# Fitting a minibinder to a DUF4143 protein

The helical surface of this DUF4143 domain-containing protein from Methanospirillum posed a mixed chemical problem. Leucines, isoleucines and aromatic rings offered oily surface to cover, but lysines, arginines and exposed backbone lay close by. A binder had to bury the first kind without stranding the second away from water.

Target sequence: MIRYLSYLEDAFLLFSVSHYDTSIKRQIQKAKKLYCIDHGMMQAVSFRFSNDTRRIYENIAYIALLRQGNEIYYWQDEKGHEVDFVIKARDVPIRLIQVSVDISDPITREREKNGLLSAMNNFGLHEGLVITTDKFDEENFSGRKITYLPLWFWLLTGELHELNSINS

Starting minibinder, 81 residues: MTEKEKKAFELMAKIKQFAQDLLDDEENDDEKNNKVYDELKQEFIELAKDRLPPELAGMYFFIIAVIAVADEEERLERENQ

Predicted structure:
Amino acid sequence: MIRYLSYLEDAFLLFSVSHYDTSIKRQIQKAKKLYCIDHGMMQAVSFRFSNDTRRIYENIAYIALLRQGNEIYYWQDEKGHEVDFVIKARDVPIRLIQVSVDISDPITREREKNGLLSAMNNFGLHEGLVITTDKFDEENFSGRKITYLPLWFWLLTGELHELNSINS
Amino acid sequence: MTEKEKKAFELMAKIKQFAQDLLDDEENDDEKNNKVYDELKQEFIELAKDRLPPELAGMYFFIIAVIAVADEEERLERENQ
């Protein structure tokens, strides 16, 4: 809970750092530069995959889930497997949602997958969702399914619309 | 594909086009750029209204726009190599 409240502050910091300007073009270009500073390019994380972007995405998903009236929990096991959101609502099965802004990195992707698989085993569940920056994907293994949806898609459509609509 | 899904994909296509137009804008036509941005922002806020308050949706829309411009710049750089 406390961790997610700080994401509103991080989003505000992004807005504040972009500086007020009458030109949206200048605002956008400056915001992009502030995450890819020339000195920090050797140590910098691109805006797309930065820790700040991950925090913002987690906070947006959290607020959206709260406004739907869900009970939201964080889950972690003794081995450090974790899932960002365990979603509980009356008369429906528990849902598992993970936020992962960079699933192109095999190490990160495997870690996120293993967290969801561990939680599925713990709760007796067969499905999980990964909210991504812009990737649509689906993985199936022995009766378990992980669906990958971009945050904007999940947010704007309001429900788990199947990948079938994407494939057509 | 549901009507919401169609609208979401259509809006994202407009945002991508806006990013391309920004990068192609040699004249820095701020009046036009600001107007198109504001129109897309309000469309996003409306589509997201059941999930996010307008202030947060607007802030997220700015991030989407920044990412769209960054992606278009990367694409152009790869094509120029």

All structures and binding outcomes here were computed, not measured. A script chose the mutations, and each variant was built on and compared with the reference, the best design up to that point.

## 1. Tyr60Trp

Tyr60Trp was far inferior by the score. In helix 3 of the binder, tyrosine had nestled among the target's Tyr57, Ile60, Leu151, Trp152 and Leu155 and hydrogen-bonded to the Trp152 backbone. Tryptophan lost that bond and the Tyr57 contact, suggesting that both shape and hydroxyl mattered.

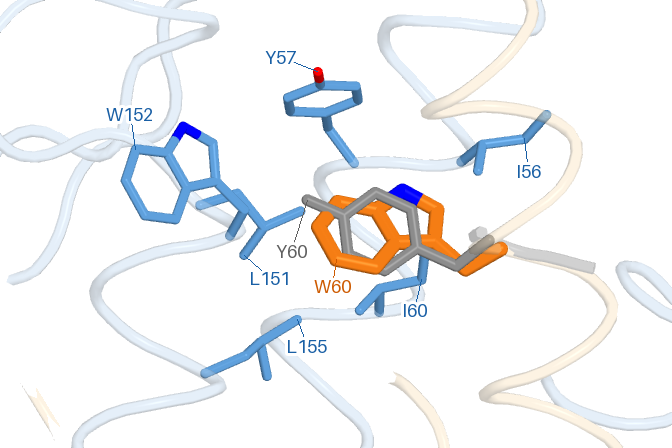
Tyr60Trp near target Tyr57 and Trp152, with the old side chain gray, the new one orange and target residues blue. Here and below, any dashes link polar atoms that lie close in one sampled model; the description keeps to bonds found in a majority of the models.

## 2. Phe62Trp

Phe62Trp proved superior and became the reference. The larger helix 3 ring kept the target's Ile24, Gln27 and Ile28 and exchanged Ala31 for Phe15. Reaching an aromatic partner may have helped.

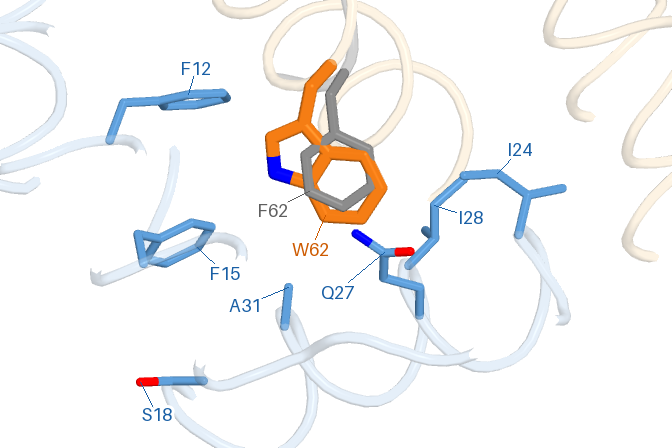
Phe62Trp with target Phe15, Ile24, Gln27 and Ile28.

## 3. Phe44Tyr

By the score, Phe44Tyr was markedly inferior. This helix 2 ring still touched target Leu156 and even gained a hydrogen bond to the Trp152 backbone, while binder Ala8 moved from Trp152 to Phe153. Perhaps the bond could not repay the cost of burying a hydroxyl.

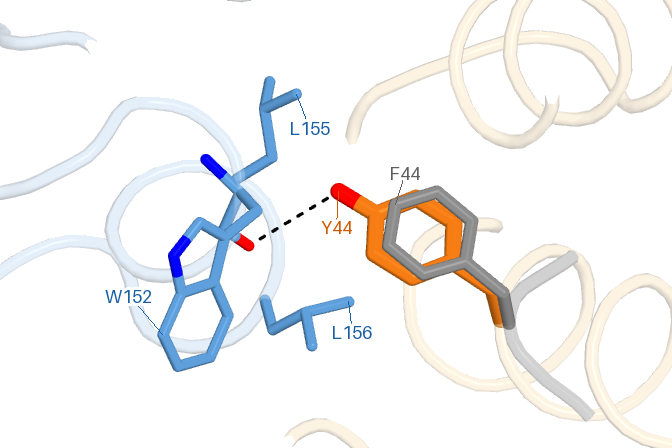
Phe44Tyr beside target Trp152 and Leu156.

## 4. Arg51Lys and Asp71Glu

Together, Arg51Lys and Asp71Glu were far inferior. In helix 2, lysine kept the backbone bond to target Arg67, traded Gln68 for Ala64 and bonded to the Leu155 backbone. In helix 3, glutamate lost the salt bridge to target Arg48 but remained near the like-charged Asp134. Binder Val66 and Ile67 also left Phe47. Uncompensated repulsion was a plausible cause, though neither mutation was tested alone.

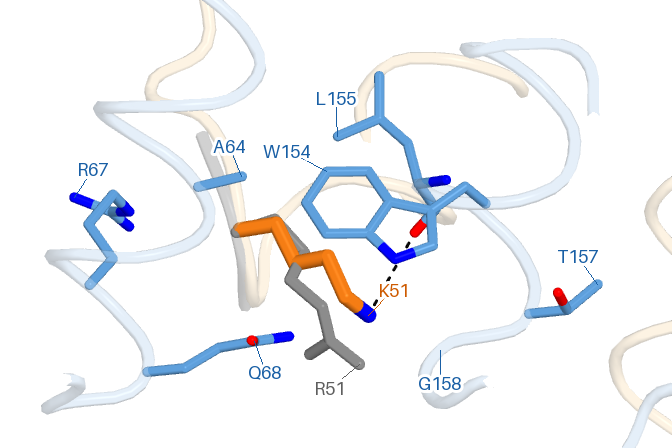
Arg51Lys with target Ala64, Arg67, Gln68 and Leu155.

## 5. Leu22Gln and Ile67Glu

The variant with Leu22Gln and Ile67Glu was superior by the score, and both mutations were carried forward. Gln22 in helix 1 preserved leucine's contacts with target Lys25. Position 67 in helix 3 exchanged packing against Phe47 for a hydrogen bond to Tyr57. That bond may have contributed, but the credit belonged to the pair.

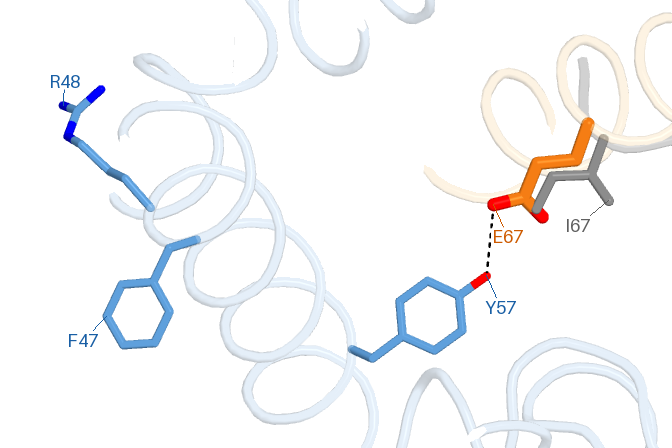
Ile67Glu near target Phe47 and Tyr57.

## 6. Phe9Leu and Met12Gly

Combining Phe9Leu with Met12Gly gave an inferior design. The phenylalanine had met the target's Phe136, Trp152 and Phe153, whereas leucine reached only Phe153. Glycine all but abandoned methionine's contact with Trp152. The pair probably left this aromatic patch poorly covered, and glycine may also have loosened helix 1.

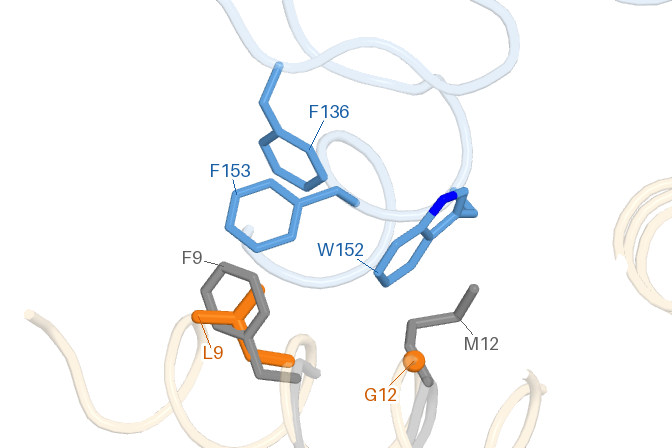
Phe9Leu and Met12Gly facing target Phe136, Trp152 and Phe153.

## 7. Ile63Met

Ile63Met scored level with the reference, so isoleucine stayed. The flexible methionine left target Phe12 for Phe47, Ile56 and Tyr57. One sizeable hydrophobic side chain apparently served as well as the other in this part of helix 3.

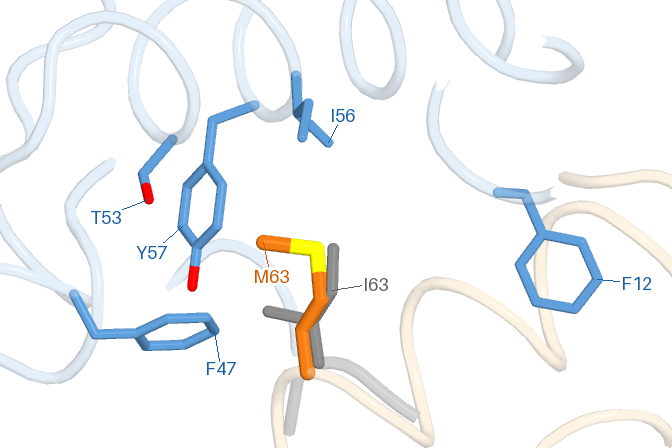
Ile63Met among target Phe12, Phe47, Ile56 and Tyr57.

## 8. Glu5Gln and Ile63His

Glu5Gln with Ile63His was inferior by the score. Glutamine in helix 1 still lay against target Phe153 and Thr157, while histidine swapped Phe12 for Thr53. A polar ring may have suited these oily surroundings poorly, although the lost charge at position 5 could also have mattered.

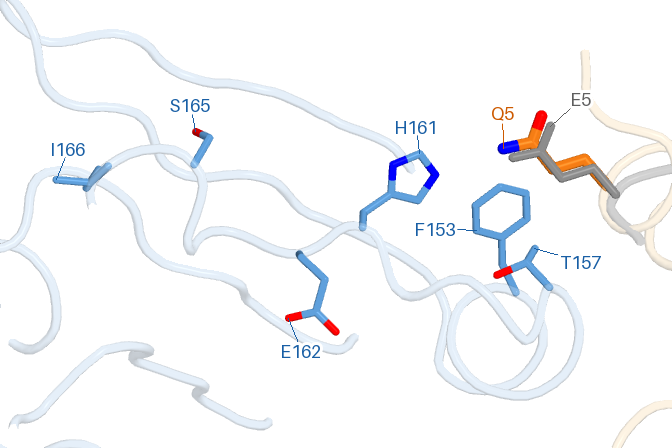
Glu5Gln beside target Phe153 and Thr157.

## 9. Leu56Phe

Leu56Phe made no clear difference and was set aside. Near the start of helix 3, the ring retained target Leu8 and Ile63 and added Leu5, while binder Arg51 lost its backbone bond to Arg67. Extra bulk fitted without a net benefit.

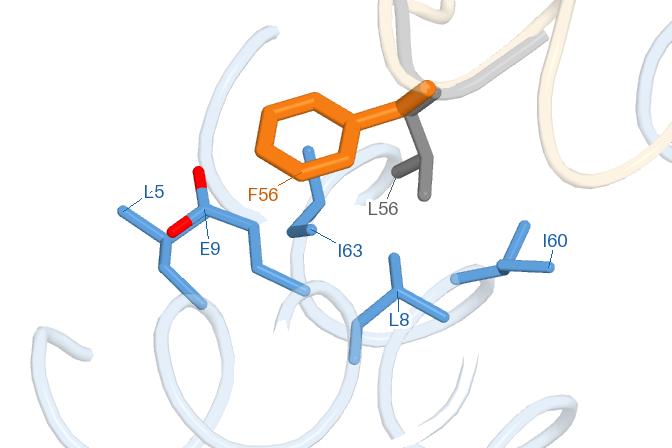
Leu56Phe with target Leu5, Leu8 and Ile63.

## 10. Trp62Glu and Val69Asn

The pairing of Trp62Glu and Val69Asn was comparable to the reference, which stood. Tryptophan had by now rested on target Phe12, Phe15 and Ala31, and valine on Ile28. Neither polar replacement held a steady contact, and the binder shifted. The contacts did not explain this tolerance, which cautioned against treating Trp62 as essential.

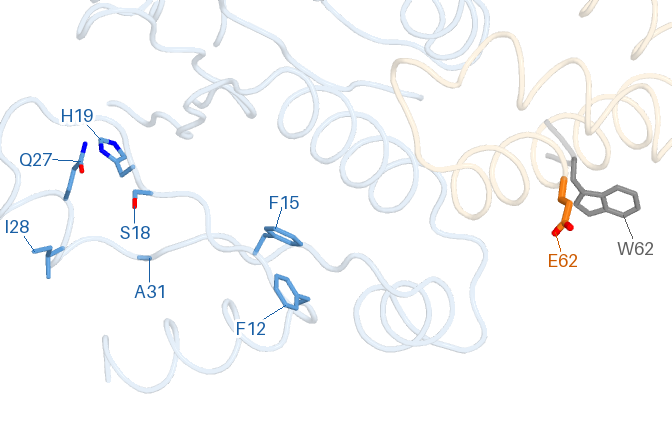
Trp62Glu near target Phe12, Phe15 and Ala31.

## 11. Lys49Gln

Lys49Gln left the score essentially unchanged and was not kept. Both side chains only grazed target Arg67, so this helix 2 charge seemed to matter little.

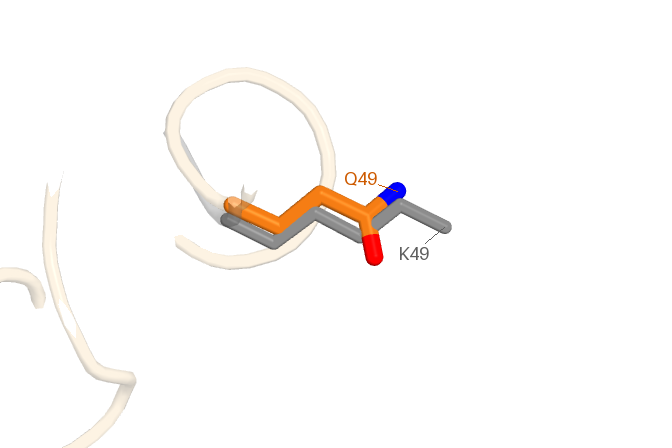
Lys49Gln, with no target residue close enough to draw.

## 12. Arg51Lys and Trp62Phe

Arg51Lys plus Trp62Phe matched the reference without replacing it. Lysine kept target Ala64, Arg67 and Leu155 but lost Gln68, Trp154 and Gly158. Phenylalanine held tryptophan's partners and added Ile24, Gln27 and Ile28. The changes may have offset each other, but lysine's tolerance here cast more suspicion on Asp71Glu in variant 4.

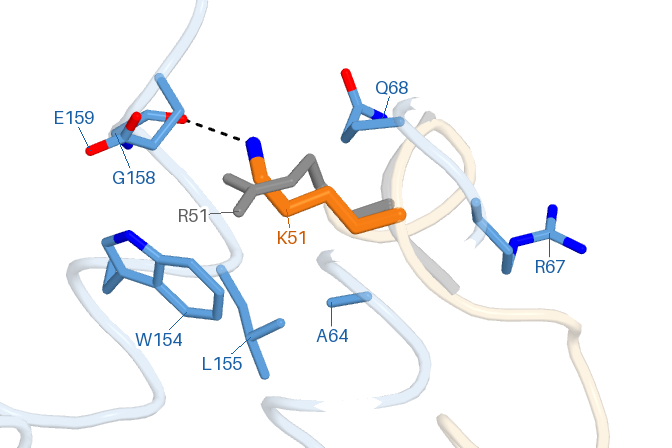
Arg51Lys near target Arg67, Trp154, Leu155 and Gly158.

## 13. Leu47Lys

With Leu47Lys the score hardly moved, and leucine was retained. Either residue merely brushed target Leu156, so this helix 2 position probably left a charge room to remain in water.

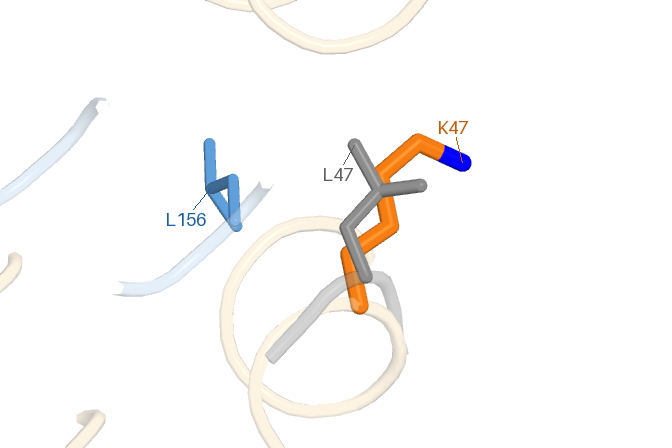
Leu47Lys beside target Leu156.

## 14. Tyr60Arg

Tyr60Arg was inferior by a wide margin. No reliable binding arrangement emerged, so arginine's contacts could not be read. Tyrosine's largely hydrophobic pocket was presumably a poor home for a charge, and like tryptophan, arginine lacked its phenol ring.

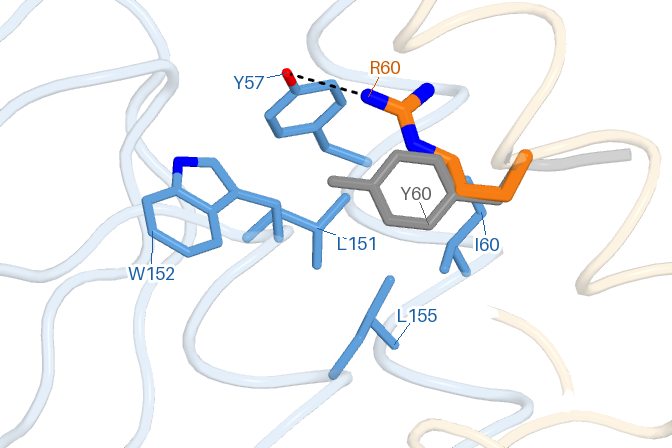
Tyr60Arg with target Tyr57, Ile60, Leu151, Trp152 and Leu155.

## 15. Ile63Ala

The score rated Ile63Ala inferior. Isoleucine had touched target Phe12, but alanine found no lasting partner, and binder Glu67 lost its bond to Tyr57. Alongside the methionine and histidine variants, this suggested a need for nonpolar bulk.

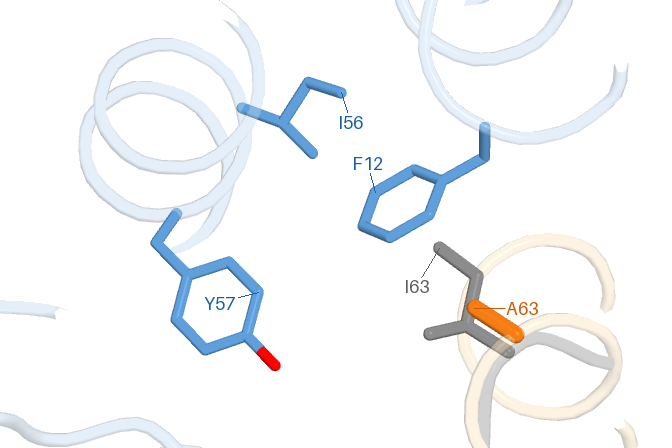
Ile63Ala near target Phe12, Ile56 and Tyr57.

## 16. Glu73Leu

Glu73Leu was superior and became the new reference. Late in helix 3, a salt bridge to target Lys32 gave way to packing against Ala31, Tyr35 and Met42. The binder shifted, moving the backbone bond of its Gln22 from Lys25 to Lys32. Covering a hydrophobic patch may have been worth more than the ion pair, though the repositioning could also have helped.

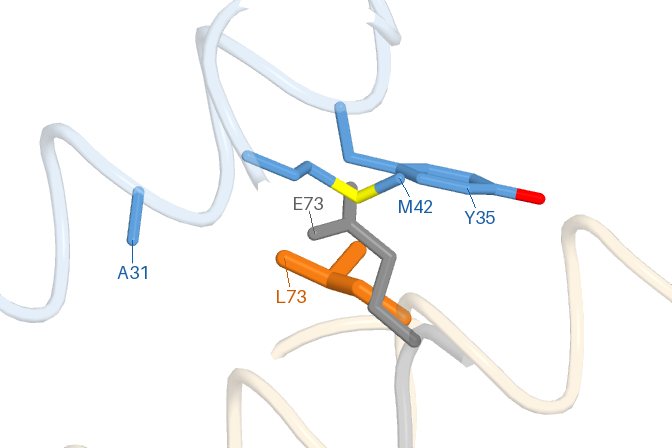
Glu73Leu with target Ala31, Tyr35 and Met42, the old binder laid onto the new pose.

## 17. Leu56Met

Leu56Met was on a par with the reference and was not adopted. Methionine kept target Ile60 and Ile63 and exchanged Leu14 for Leu8 and Asn59, while binder Asp38 lost a salt bridge to Lys25. Position 56 again seemed indifferent to the exact hydrophobic shape.

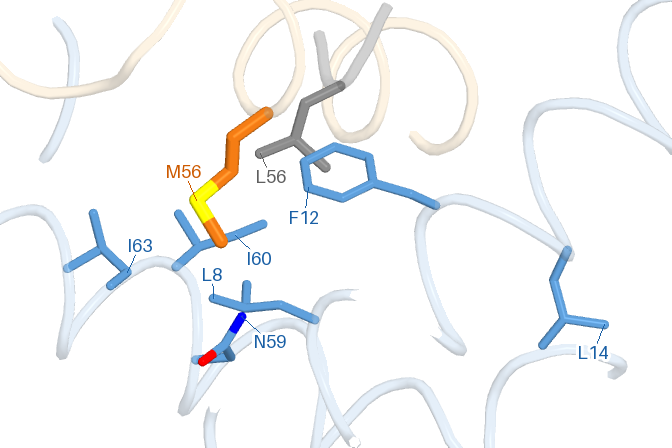
Leu56Met among target Leu8, Leu14, Asn59, Ile60 and Ile63.

## 18. Phe18Tyr

Phe18Tyr scored about the same, leaving the reference in place. Neither ring in helix 1 made steady contact with the target. The binder shifted, and its Gln22 and Leu23 left Lys32 at no evident cost.

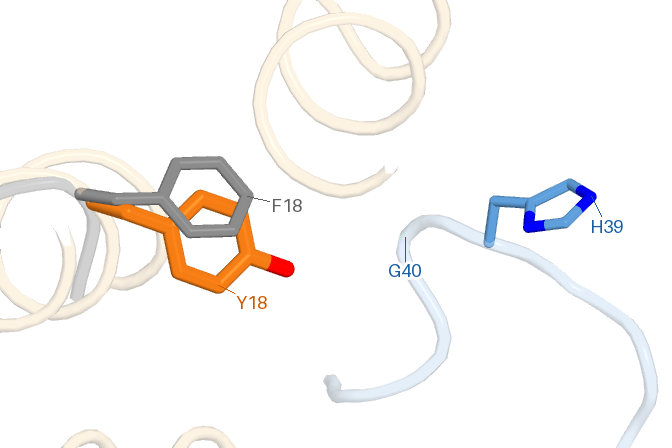
Phe18Tyr near target His39 and Gly40, the old binder laid onto the new pose.

## What this target wants

The best design was variant 16, carrying Leu22Gln, Phe62Trp, Ile67Glu and Glu73Leu. It was far superior to the start by the score, with a confidently predicted interface.

Final sequence: MTEKEKKAFELMAKIKQFAQDQLDDEENDDEKNNKVYDELKQEFIELAKDRLPPELAGMYFWIIAVEAVADELERLERENQ

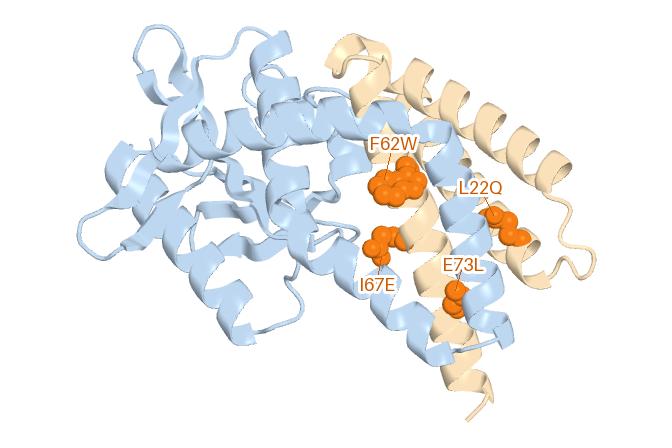
The final complex, with the target pale blue, the binder pale orange and side chains differing from the start as orange spheres.

The predictions favored a hydrophobic core built around the target's Trp152. Binder Tyr60 supplied a ring and a backbone hydrogen bond there, Phe44 covered Leu156, and Phe9 and Met12 together covered the aromatic patch. Position 63 preferred a substantial nonpolar side chain, position 56 accepted several, and leucine at 73 reached Tyr35 and Met42.

Gln22 and Glu67 were favored only as a pair, and Glu67's bond to Tyr57 was absent from the final model. Tryptophan at 62 helped when introduced but later appeared replaceable. Binder positions 18, 47 and 49 tolerated the changes tried.

The predictions argued against replacing Tyr60, adding a hydroxyl to Phe44, shrinking positions 9 and 12 together, or trimming Ile63 to alanine. Less certainly, they disfavored histidine at 63 and lengthening Asp71 near the target's Asp134.